Nanobody variants against Gp157, mutation by mutation

The surface of Gp157 covered by this nanobody takes in largely hydrophobic strands, loops carrying prolines and aspartates, and a partly helical stretch near the C-terminus. All structures and outcomes here are computed, not measured.

Target sequence: MTVKNIRFINGENVIADVVEETEDTITLQDSIVAMPVSEDGVQIGFAPWAPLQDPDIDDLTVAKHHVMYITKPSPSLEEQFNKMFNRIQVQSKKIIMP

Starting nanobody: EVQLVESGGGVVQPGGSLRLSCAASGFTGFFYRMYWYRQAAGIERELIASIRGRKRTEYVDSVKGRFTISRDNSENTMYLQMNSLRAEDTGLYYCAALYSGLYEPLEKYWGQGTLVTVSS

The two are predicted to dock like this:
Amino acid sequence: MTVKNIRFINGENVIADVVEETEDTITLQDSIVAMPVSEDGVQIGFAPWAPLQDPDIDDLTVAKHHVMYITKPSPSLEEQFNKMFNRIQVQSKKIIMP
Amino acid sequence: EVQLVESGGGVVQPGGSLRLSCAASGFTGFFYRMYWYRQAAGIERELIASIRGRKRTEYVDSVKGRFTISRDNSENTMYLQMNSLRAEDTGLYYCAALYSGLYEPLEKYWGQGTLVTVSS
């Protein structure tokens, strides 16, 4: 489980679990974007980035040429992500070729 | 307003089975993940199973192979089939759901709990 902050060339900032990375793609799970939820902008909520995805499909694969940068989220932001999704840890199917 | 109501708890002997239900109402959006938690007396509530969609299930080791989480085709009811029950499974069982309306923030909702007692 590798939570990242991803900025896309269209200007969107996405927080997601990066579950696979190839030369040309990244594969995400639980992708969200921040949005204000109070009129003064002090309270921040998180909305699904791909709300119309089939709920039976976990993976969202993105071409890397749409990505501007990938960074580590702050510890506070990562904690908020993990609390929201309360994932039971399962054995990763991420394959690292020798 | 989203409401979750658990049912199906009761008293059962060790080795027995129970099926819990979690009925959802008052929603117009999407359930991204649903969960079963349990709480024994004097300890913190623990996550035991989760489901995404209808097919993506996860379990903690203590219940794996004995408990099965599922959802019906309408997506408004979730189940927990509990087999081979042990005294250590005694507690309050809660359902929870990670839910949002379209283009709205995700929020977690909780049921009130249903009691499961495993005793001889």
């Amino acid at each position: 489980m590798t939570v990242k902050n991803i900025r896309f060339i269209n200007g969107e900032n996405v927080i997601a679990d990066v579950v696979e990375e190839t030369e040309d793609t990244i594969t995400l799970q639980d992708s969200i974007v921040a949005m204000p939820v109070s009129e003064d902008g002090v309270q921040i909520g998180f909305a699904p980035w791909a709300p119309l995805q089939d709920p039976d499909i976990d993976d969202l694969t993105v071409a890397k040429h749409h990505v501007m940068y990938i960074t580590k989220p702050s510890p506070s932001l990562e904690e908020q992500f993990n609390k929201m999704f309360n994932r039971i840890q399962v054995q990763s199917k991420k394959i690292i070729m020798p | 307003e989203v409401q979750l109501v658990e049912s199906g708890g009761g008293v059962v002997q060790p080795g027995g089975s129970l099926r819990l239900s979690c009925a959802a109402s008052g929603f117009t959006g999407f359930f991204y993940r649903m969960y079963w938690y349990r709480q024994a007396a004097g300890i913190e509530r623990e996550l035991i199973a989760s489901i995404r969609g209808r097919k993506r299930t996860e379990y903690v080791d203590s219940v794996k192979g004995r408990f099965t989480i599922s959802r019906d085709n309408s997506e408004n009811t979730m189940y927990l089939q509990m087999n081979s029950l042990r005294a250590e499974d005694t507690g309050l069982y809660y359902c929870a759901a990670l839910y949002s309306g379209l283009y709205e923030p995700l929020e977690k909702y909780w049921g009130q709990g249903t009691l499961v007692t495993v005793s001889s």

Numbering is sequential along each chain, not an antibody scheme. Mutations are always in the binder, and target residues are identified as such. At the start, CDR3 lies across target Met35, Phe46, Pro48, Pro51 and Met84. Arginines in CDR1 and CDR2 meet target Asp30, Asp56 and Asp58, while framework Leu47 and Val60 rest against target Ile88. Each trial is built on and compared with the current lead, initially this starting nanobody.

Trial 1, Phe30Ser + Gly101Ala, ranks better and becomes the current lead. Neither position 30 in CDR1 nor 101 in CDR3 touches the target consistently, before or after, so contacts do not explain the gain. Alanine might restrict the loop more than glycine does, but that is conjecture.

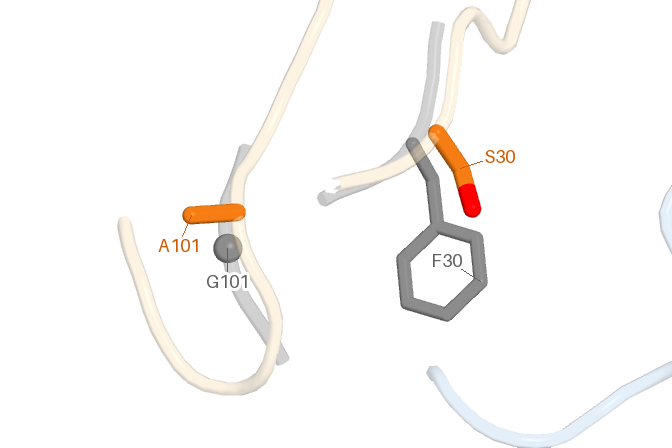
Phe30Ser + Gly101Ala, with old side chains gray and new ones orange; target residues, otherwise blue, are too distant to be drawn. In every panel, a dashed line is a polar contact in that particular model; the text goes by what most predictions agree on, which may be fewer bonds.

Trial 2 is Glu58Lys + Leu106Val, and the modelled interaction gets weaker. In CDR2, lysine largely loses the glutamate's contact with target Ile88. In CDR3, valine keeps the backbone hydrogen bond to target Phe46 and still meets target Pro48 and Met84. The charge reversal, the shorter hydrophobic side chain or both could be responsible, and neither is kept.

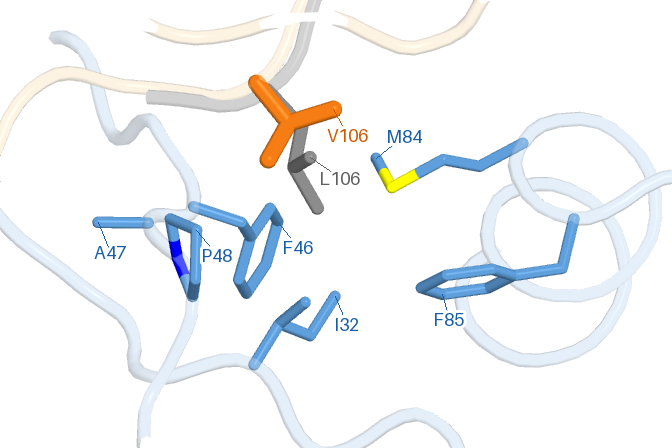
Leu106Val beside target Ile32, Phe46, Pro48, Met84 and Phe85.

In trial 3, Leu98Trp + Leu106Pro is predicted to be strongly deleterious and is dropped. These CDR3 leucines both contact target Met84, but the variant cannot be placed reliably, so its contacts are unknown. Plausibly, tryptophan is too bulky beside target Met84 and Phe85, or proline, which lacks an amide hydrogen, disrupts the backbone pairing with target Phe46.

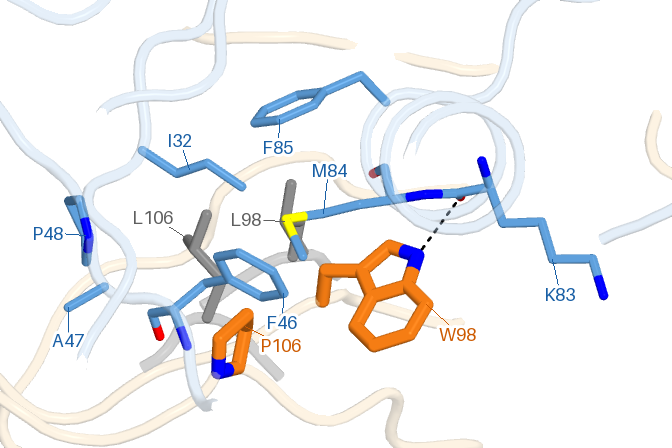
Leu98Trp + Leu106Pro with target Phe46, Pro48, Met84 and Phe85.

Trial 4, Tyr35Met + Leu98Lys + Leu102Val, ranks far worse, leaving the current lead in place. In that lead, CDR1 Tyr35 hydrogen bonds to the backbone of target Phe85, Leu98 sits against target Met84 and Phe85, and CDR3 Leu102 covers target Pro51 and Leu52. The variant has no dependable binding geometry. Losing the tyrosine hydroxyl and putting a charge against hydrophobic side chains are both reasonable suspects.

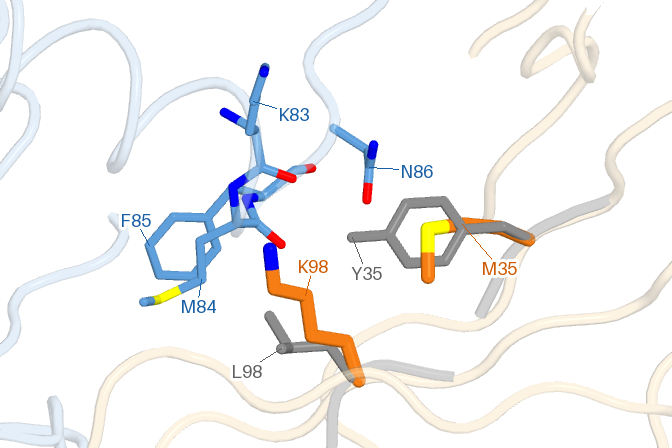
Tyr35Met + Leu98Lys, overlaid on the earlier design's pose, with target Lys83, Met84, Phe85 and Asn86.

With Arg52Asn + Leu98Met + Tyr103Phe in trial 5, the modelled interface deteriorates, and the set is discarded. CDR2 Arg52 forms salt bridges with target Asp30 and Asp58, which the short, neutral asparagine scarcely reaches. Met98 retains target Met84 but loses target Phe85, while CDR3 Phe103 rests on target Pro51 as tyrosine does. Polar and hydrophobic contacts disappear together, so this trial cannot say which loss matters.

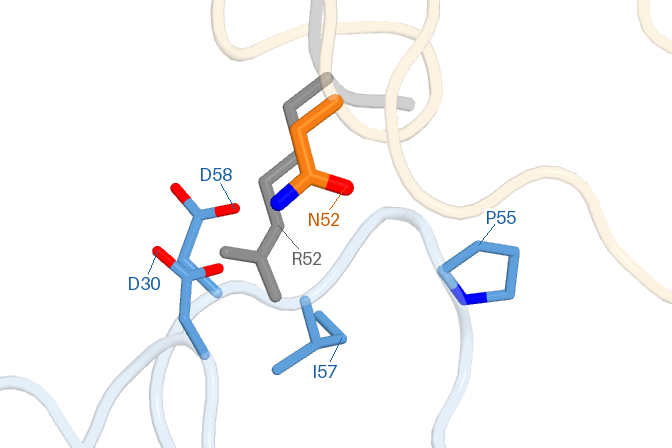
Arg52Asn near target Asp30, Pro55, Ile57 and Asp58.

Trial 6 brings Arg56Lys + Pro105Thr + Leu106Phe, and the modelled interaction gets stronger, so all three carry forward. CDR2 Lys56 preserves the salt bridge to target Asp58. CDR3 Thr105 adds target Val37 and Phe46 to the proline's contacts with target Met35 and Gly45. Phe106 keeps the leucine's backbone bond and packing, and also lies against target Ile32, Phe46, Ala47 and Phe85. The ring appears to fill the hydrophobic space between strands and helix more completely, although its contribution is not isolated.

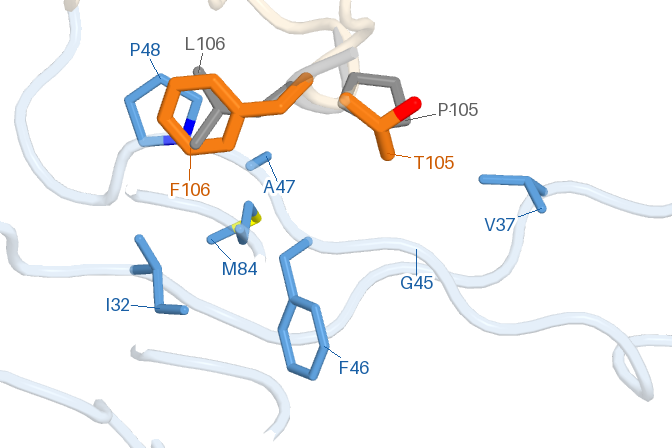
Pro105Thr + Leu106Phe among target Ile32, Val37, Phe46, Pro48 and Met84.

The trial 7 variant, Arg33Val + Tyr103Phe + Thr105Tyr, is expected to be a weaker binder and is set aside. In CDR1, valine still touches target Phe85 but cannot replace the arginine's salt bridge to target Asp30. Phe103 adds target Leu52, and Tyr105 gains a hydrogen bond to the backbone of target Pro36. Elsewhere, Tyr35 switches its backbone partner from target Phe85 to Met84, and framework Tyr37 loses its bond to target Asn86. The disturbance around CDR1 may outweigh the added CDR3 contacts.

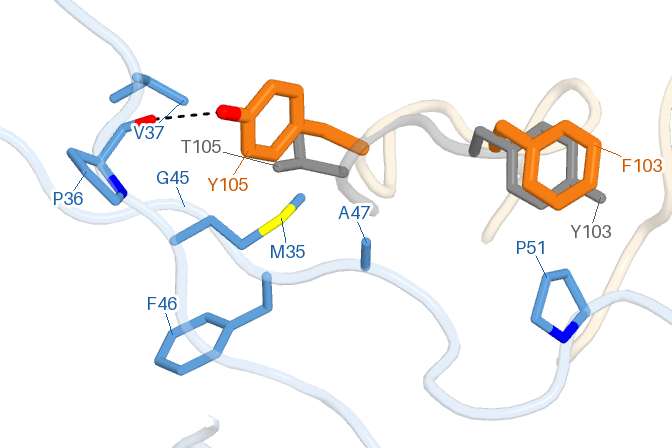
Tyr103Phe + Thr105Tyr with target Met35, Pro36, Val37, Phe46 and Pro51.

Trial 8 combines Arg33Leu + Gly53Asp + Glu104Lys, and the modelled interface deteriorates sharply. Leu33 keeps contact with target Phe85 but gives up the salt bridge to target Asp30, just as CDR2 Asp53 brings a negative charge near that same aspartate. Trading attraction for repulsion is a likely cause. CDR3 position 104 only grazes the target with either side chain, while Tyr32 moves from target Pro48 to Phe85. None of the mutations is retained.

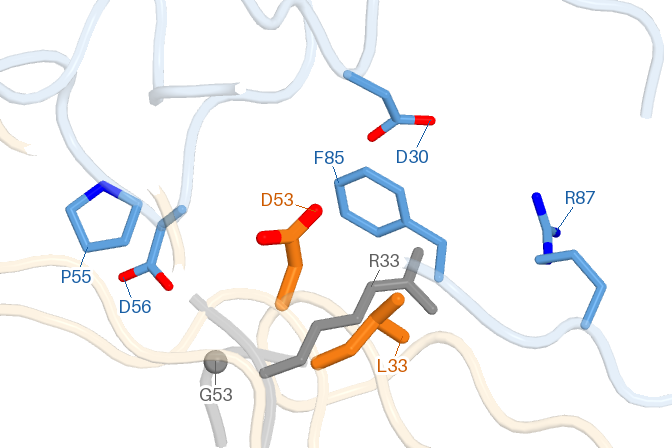
Arg33Leu + Gly53Asp near target Asp30, Pro55, Asp56, Phe85 and Arg87.

Trial 9, Glu58Asp + Tyr59Phe, is predicted to be neutral, and the current lead stays. The shorter acid still rests on target Ile88, and either ring at CDR2 position 59 only brushes that residue. Both conservative changes leave the local contacts much as they are.

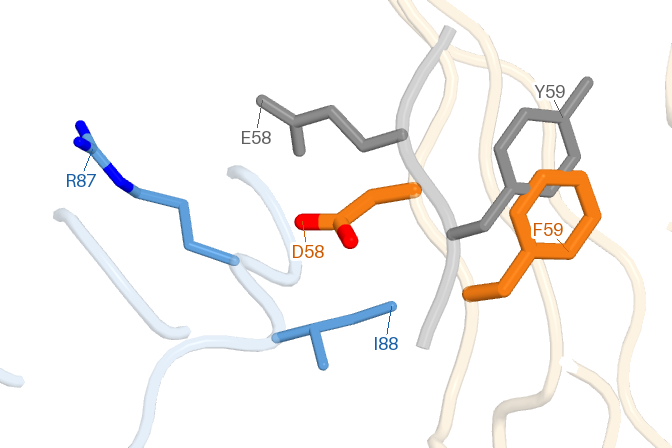
Glu58Asp + Tyr59Phe beside target Arg87 and Ile88.

In trial 10, Ser50Arg + Phe106Val + Lys108Arg ranks worse and is not adopted. Val106 maintains the backbone bond to target Phe46 but loses the ring's packing against target Ile32, Phe46, Met84 and Phe85. CDR2 Arg50 reaches the backbone of target Phe85, and CDR3 Arg108 exchanges a hydrogen bond to target Asn86 for bonds to the backbone of target Lys83 and Met84. The nanobody also shifts on the surface. The new polar contacts seemingly fail to make up for an underfilled hydrophobic site.

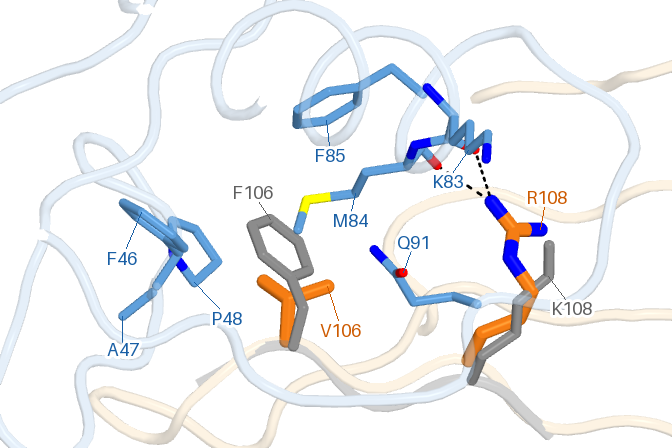
Phe106Val + Lys108Arg with target Phe46, Pro48, Lys83, Met84 and Phe85.

With Ser50Lys + Arg54Leu in trial 11, the modelled interaction gets weaker, so the pair is dropped. Ser50 hardly contacts the target, whereas lysine bonds to the backbone of target Phe85 and Asn86. Meanwhile, Tyr35 loses its own bond to target Phe85, and Glu58 comes away from target Ile88. CDR2 Leu54 keeps a backbone bond to target Asp56 without the arginine's salt bridge. One reading is that a long side chain at 50 displaces its neighbours' contacts, though the two mutations cannot be separated here.

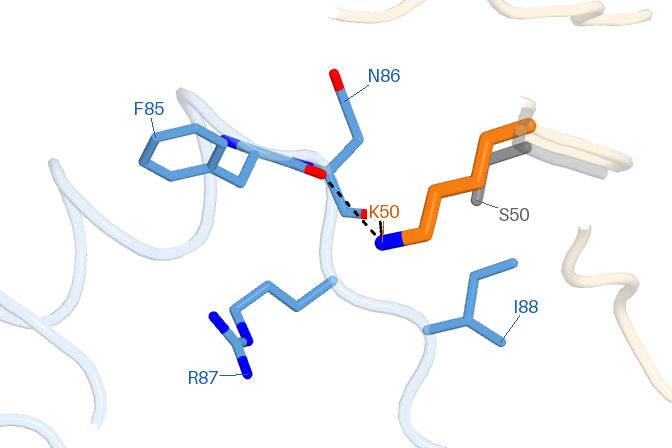
Ser50Lys beside target Phe85, Asn86, Arg87 and Ile88.

Trial 12, Arg52Ser + Tyr59Glu, ranks about the same and does not replace the current lead. Serine gives up the salt bridges to target Asp30 and Asp58, and position 59 remains at the fringe of target Ile88. Those bridges therefore look dispensable, which moves suspicion in trial 5 toward the accompanying mutations, particularly Leu98Met.

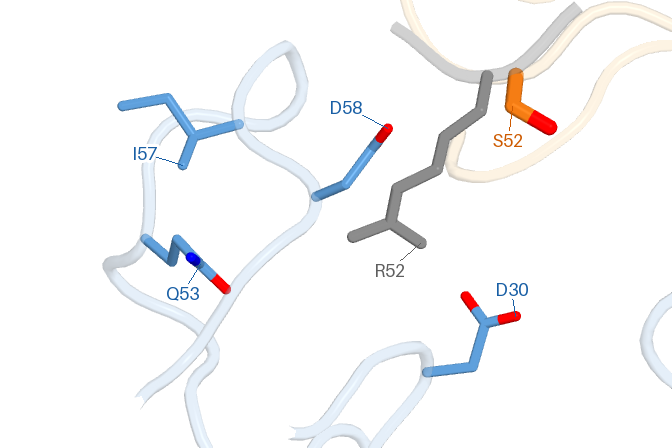
Arg52Ser near target Asp30, Gln53, Ile57 and Asp58.

Trial 13 is Arg54Ser + Lys55Gly + Thr105Pro, and the modelled interface improves, making this the current lead. Ser54 trades the arginine's contacts with target Asp56 for a hydrogen bond to target Asp58, while position 55 has no lasting contact either way. The restored Pro105 touches target Met35 and Val37, without the threonine's reach to target Gly45 and Phe46. Elsewhere, Ser30 settles against target Pro55, Arg52 loses its salt bridges, and Arg33 is no longer close to target Arg87. Relief of crowded positive charge or a changed loop shape could contribute, but the contacts give no clear answer.

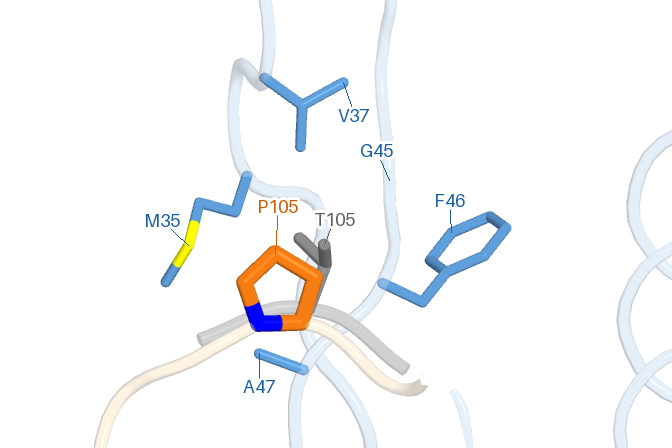
Thr105Pro with target Met35, Val37, Gly45, Phe46 and Ala47.

The trial 14 variant, Tyr32Leu + Tyr35Thr + Gly53Tyr, is expected to be a much weaker binder and is rejected. In CDR1, Leu32 loses the ring's contact with target Pro48, and Thr35 bonds to target Asn86 but no longer reaches target Phe85. Tyr53 gains packing against target Pro55 and Asp56, and the Arg52 salt bridges return, without rescuing the design. Alongside trial 4, this suggests that Tyr35 matters, though it never changes alone.

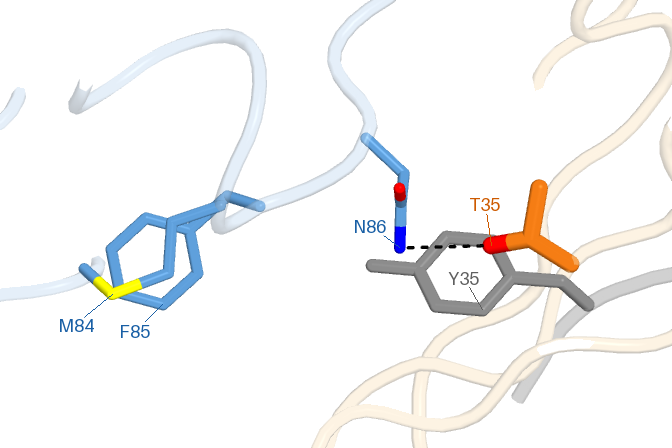
Tyr35Thr beside target Met84, Phe85 and Asn86.

In trial 15, Lys56Arg + Tyr103Phe + Glu107Gln is predicted to be neutral, leaving the current lead unchanged. Lys56 only skims target Asp58, whereas arginine hydrogen bonds to target Gln29. Phe103 keeps target Pro51 and adds target Leu52, CDR3 position 107 has no consistent contact, and Leu98 loses touch with target Met84. The hydroxyl of Tyr103 appears unnecessary, unless small gains and losses cancel.

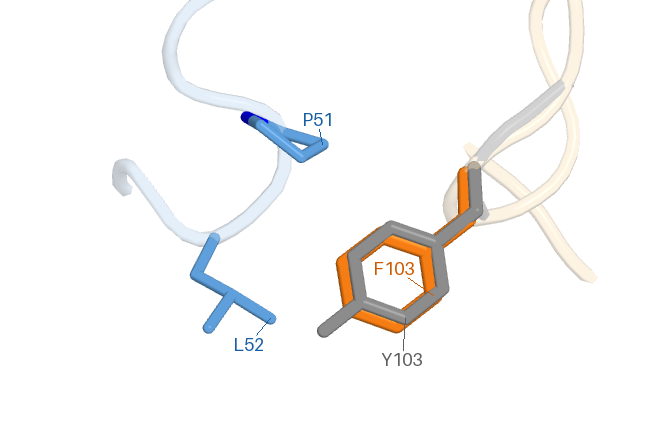
Tyr103Phe beside target Pro51 and Leu52.

Trial 16, Arg52Tyr + Glu58Leu + Tyr103Pro, ranks far worse and is discarded. Tyr52 leans on target Asp58 instead of bonding to target Gln29, and Leu58 touches target Ile88 without the glutamate's hydrogen bond to its backbone. Pro103 loses contact with target Pro51. The nanobody changes position, with Tyr32, Leu102 and Phe106 losing their packing on target Pro48, Leu52 and Phe46, respectively. Proline may distort CDR3, although the CDR2 mutations could share the blame.

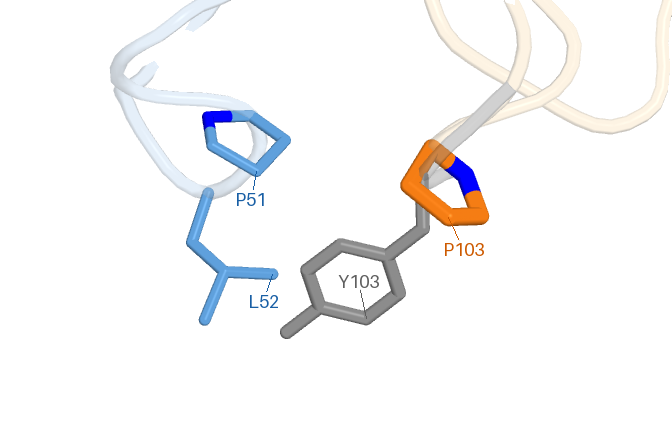
Tyr103Pro with target Pro51 and Leu52.

The best design overall comes from trial 13. It ranks far better than the start, has a confidently predicted interface, and carries Phe30Ser + Arg54Ser + Lys55Gly + Arg56Lys + Gly101Ala + Leu106Phe.

Final nanobody: EVQLVESGGGVVQPGGSLRLSCAASGFTGSFYRMYWYRQAAGIERELIASIRGSGKTEYVDSVKGRFTISRDNSENTMYLQMNSLRAEDTGLYYCAALYSALYEPFEKYWGQGTLVTVSS

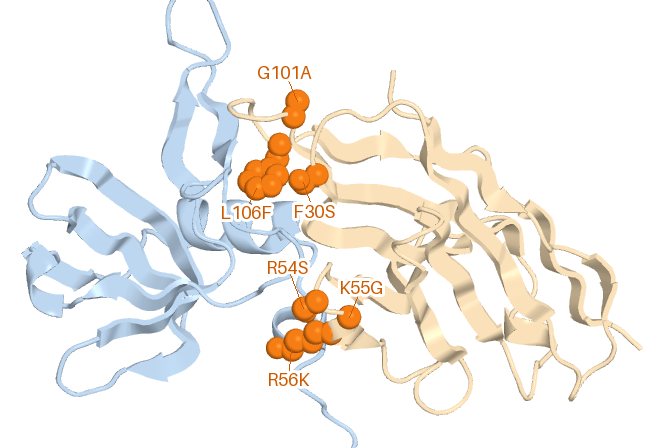
The whole final complex, with the target pale blue, the binder pale orange and side chains that differ from the start as orange spheres.

For Gp157, the predictions favor a hydrophobic, closely fitting CDR3. That means phenylalanine at 106, between target Ile32, Pro48 and Met84 with its backbone paired to target Phe46; leucine at 98 against target Met84 and Phe85; and Leu102 plus an aromatic ring at 103 over target Pro51. In CDR1, they favor Tyr32 on target Pro48, Arg33 paired with target Asp30, and Tyr35 bonded to the backbone of target Phe85. CDR2 looks more forgiving: the best design has small residues at 50, 53, 54 and 55 and an acid at 58 beside target Ile88, and it does without the Arg52 salt bridges.

The predictions disfavor variants with proline at 103 or 106, valine at 106, bulk or charge at 98, long basic residues at 50, an acid near target Asp30, or replacements for the CDR1 tyrosines and Arg33. Because every trial combines mutations, these preferences at single positions remain inferences.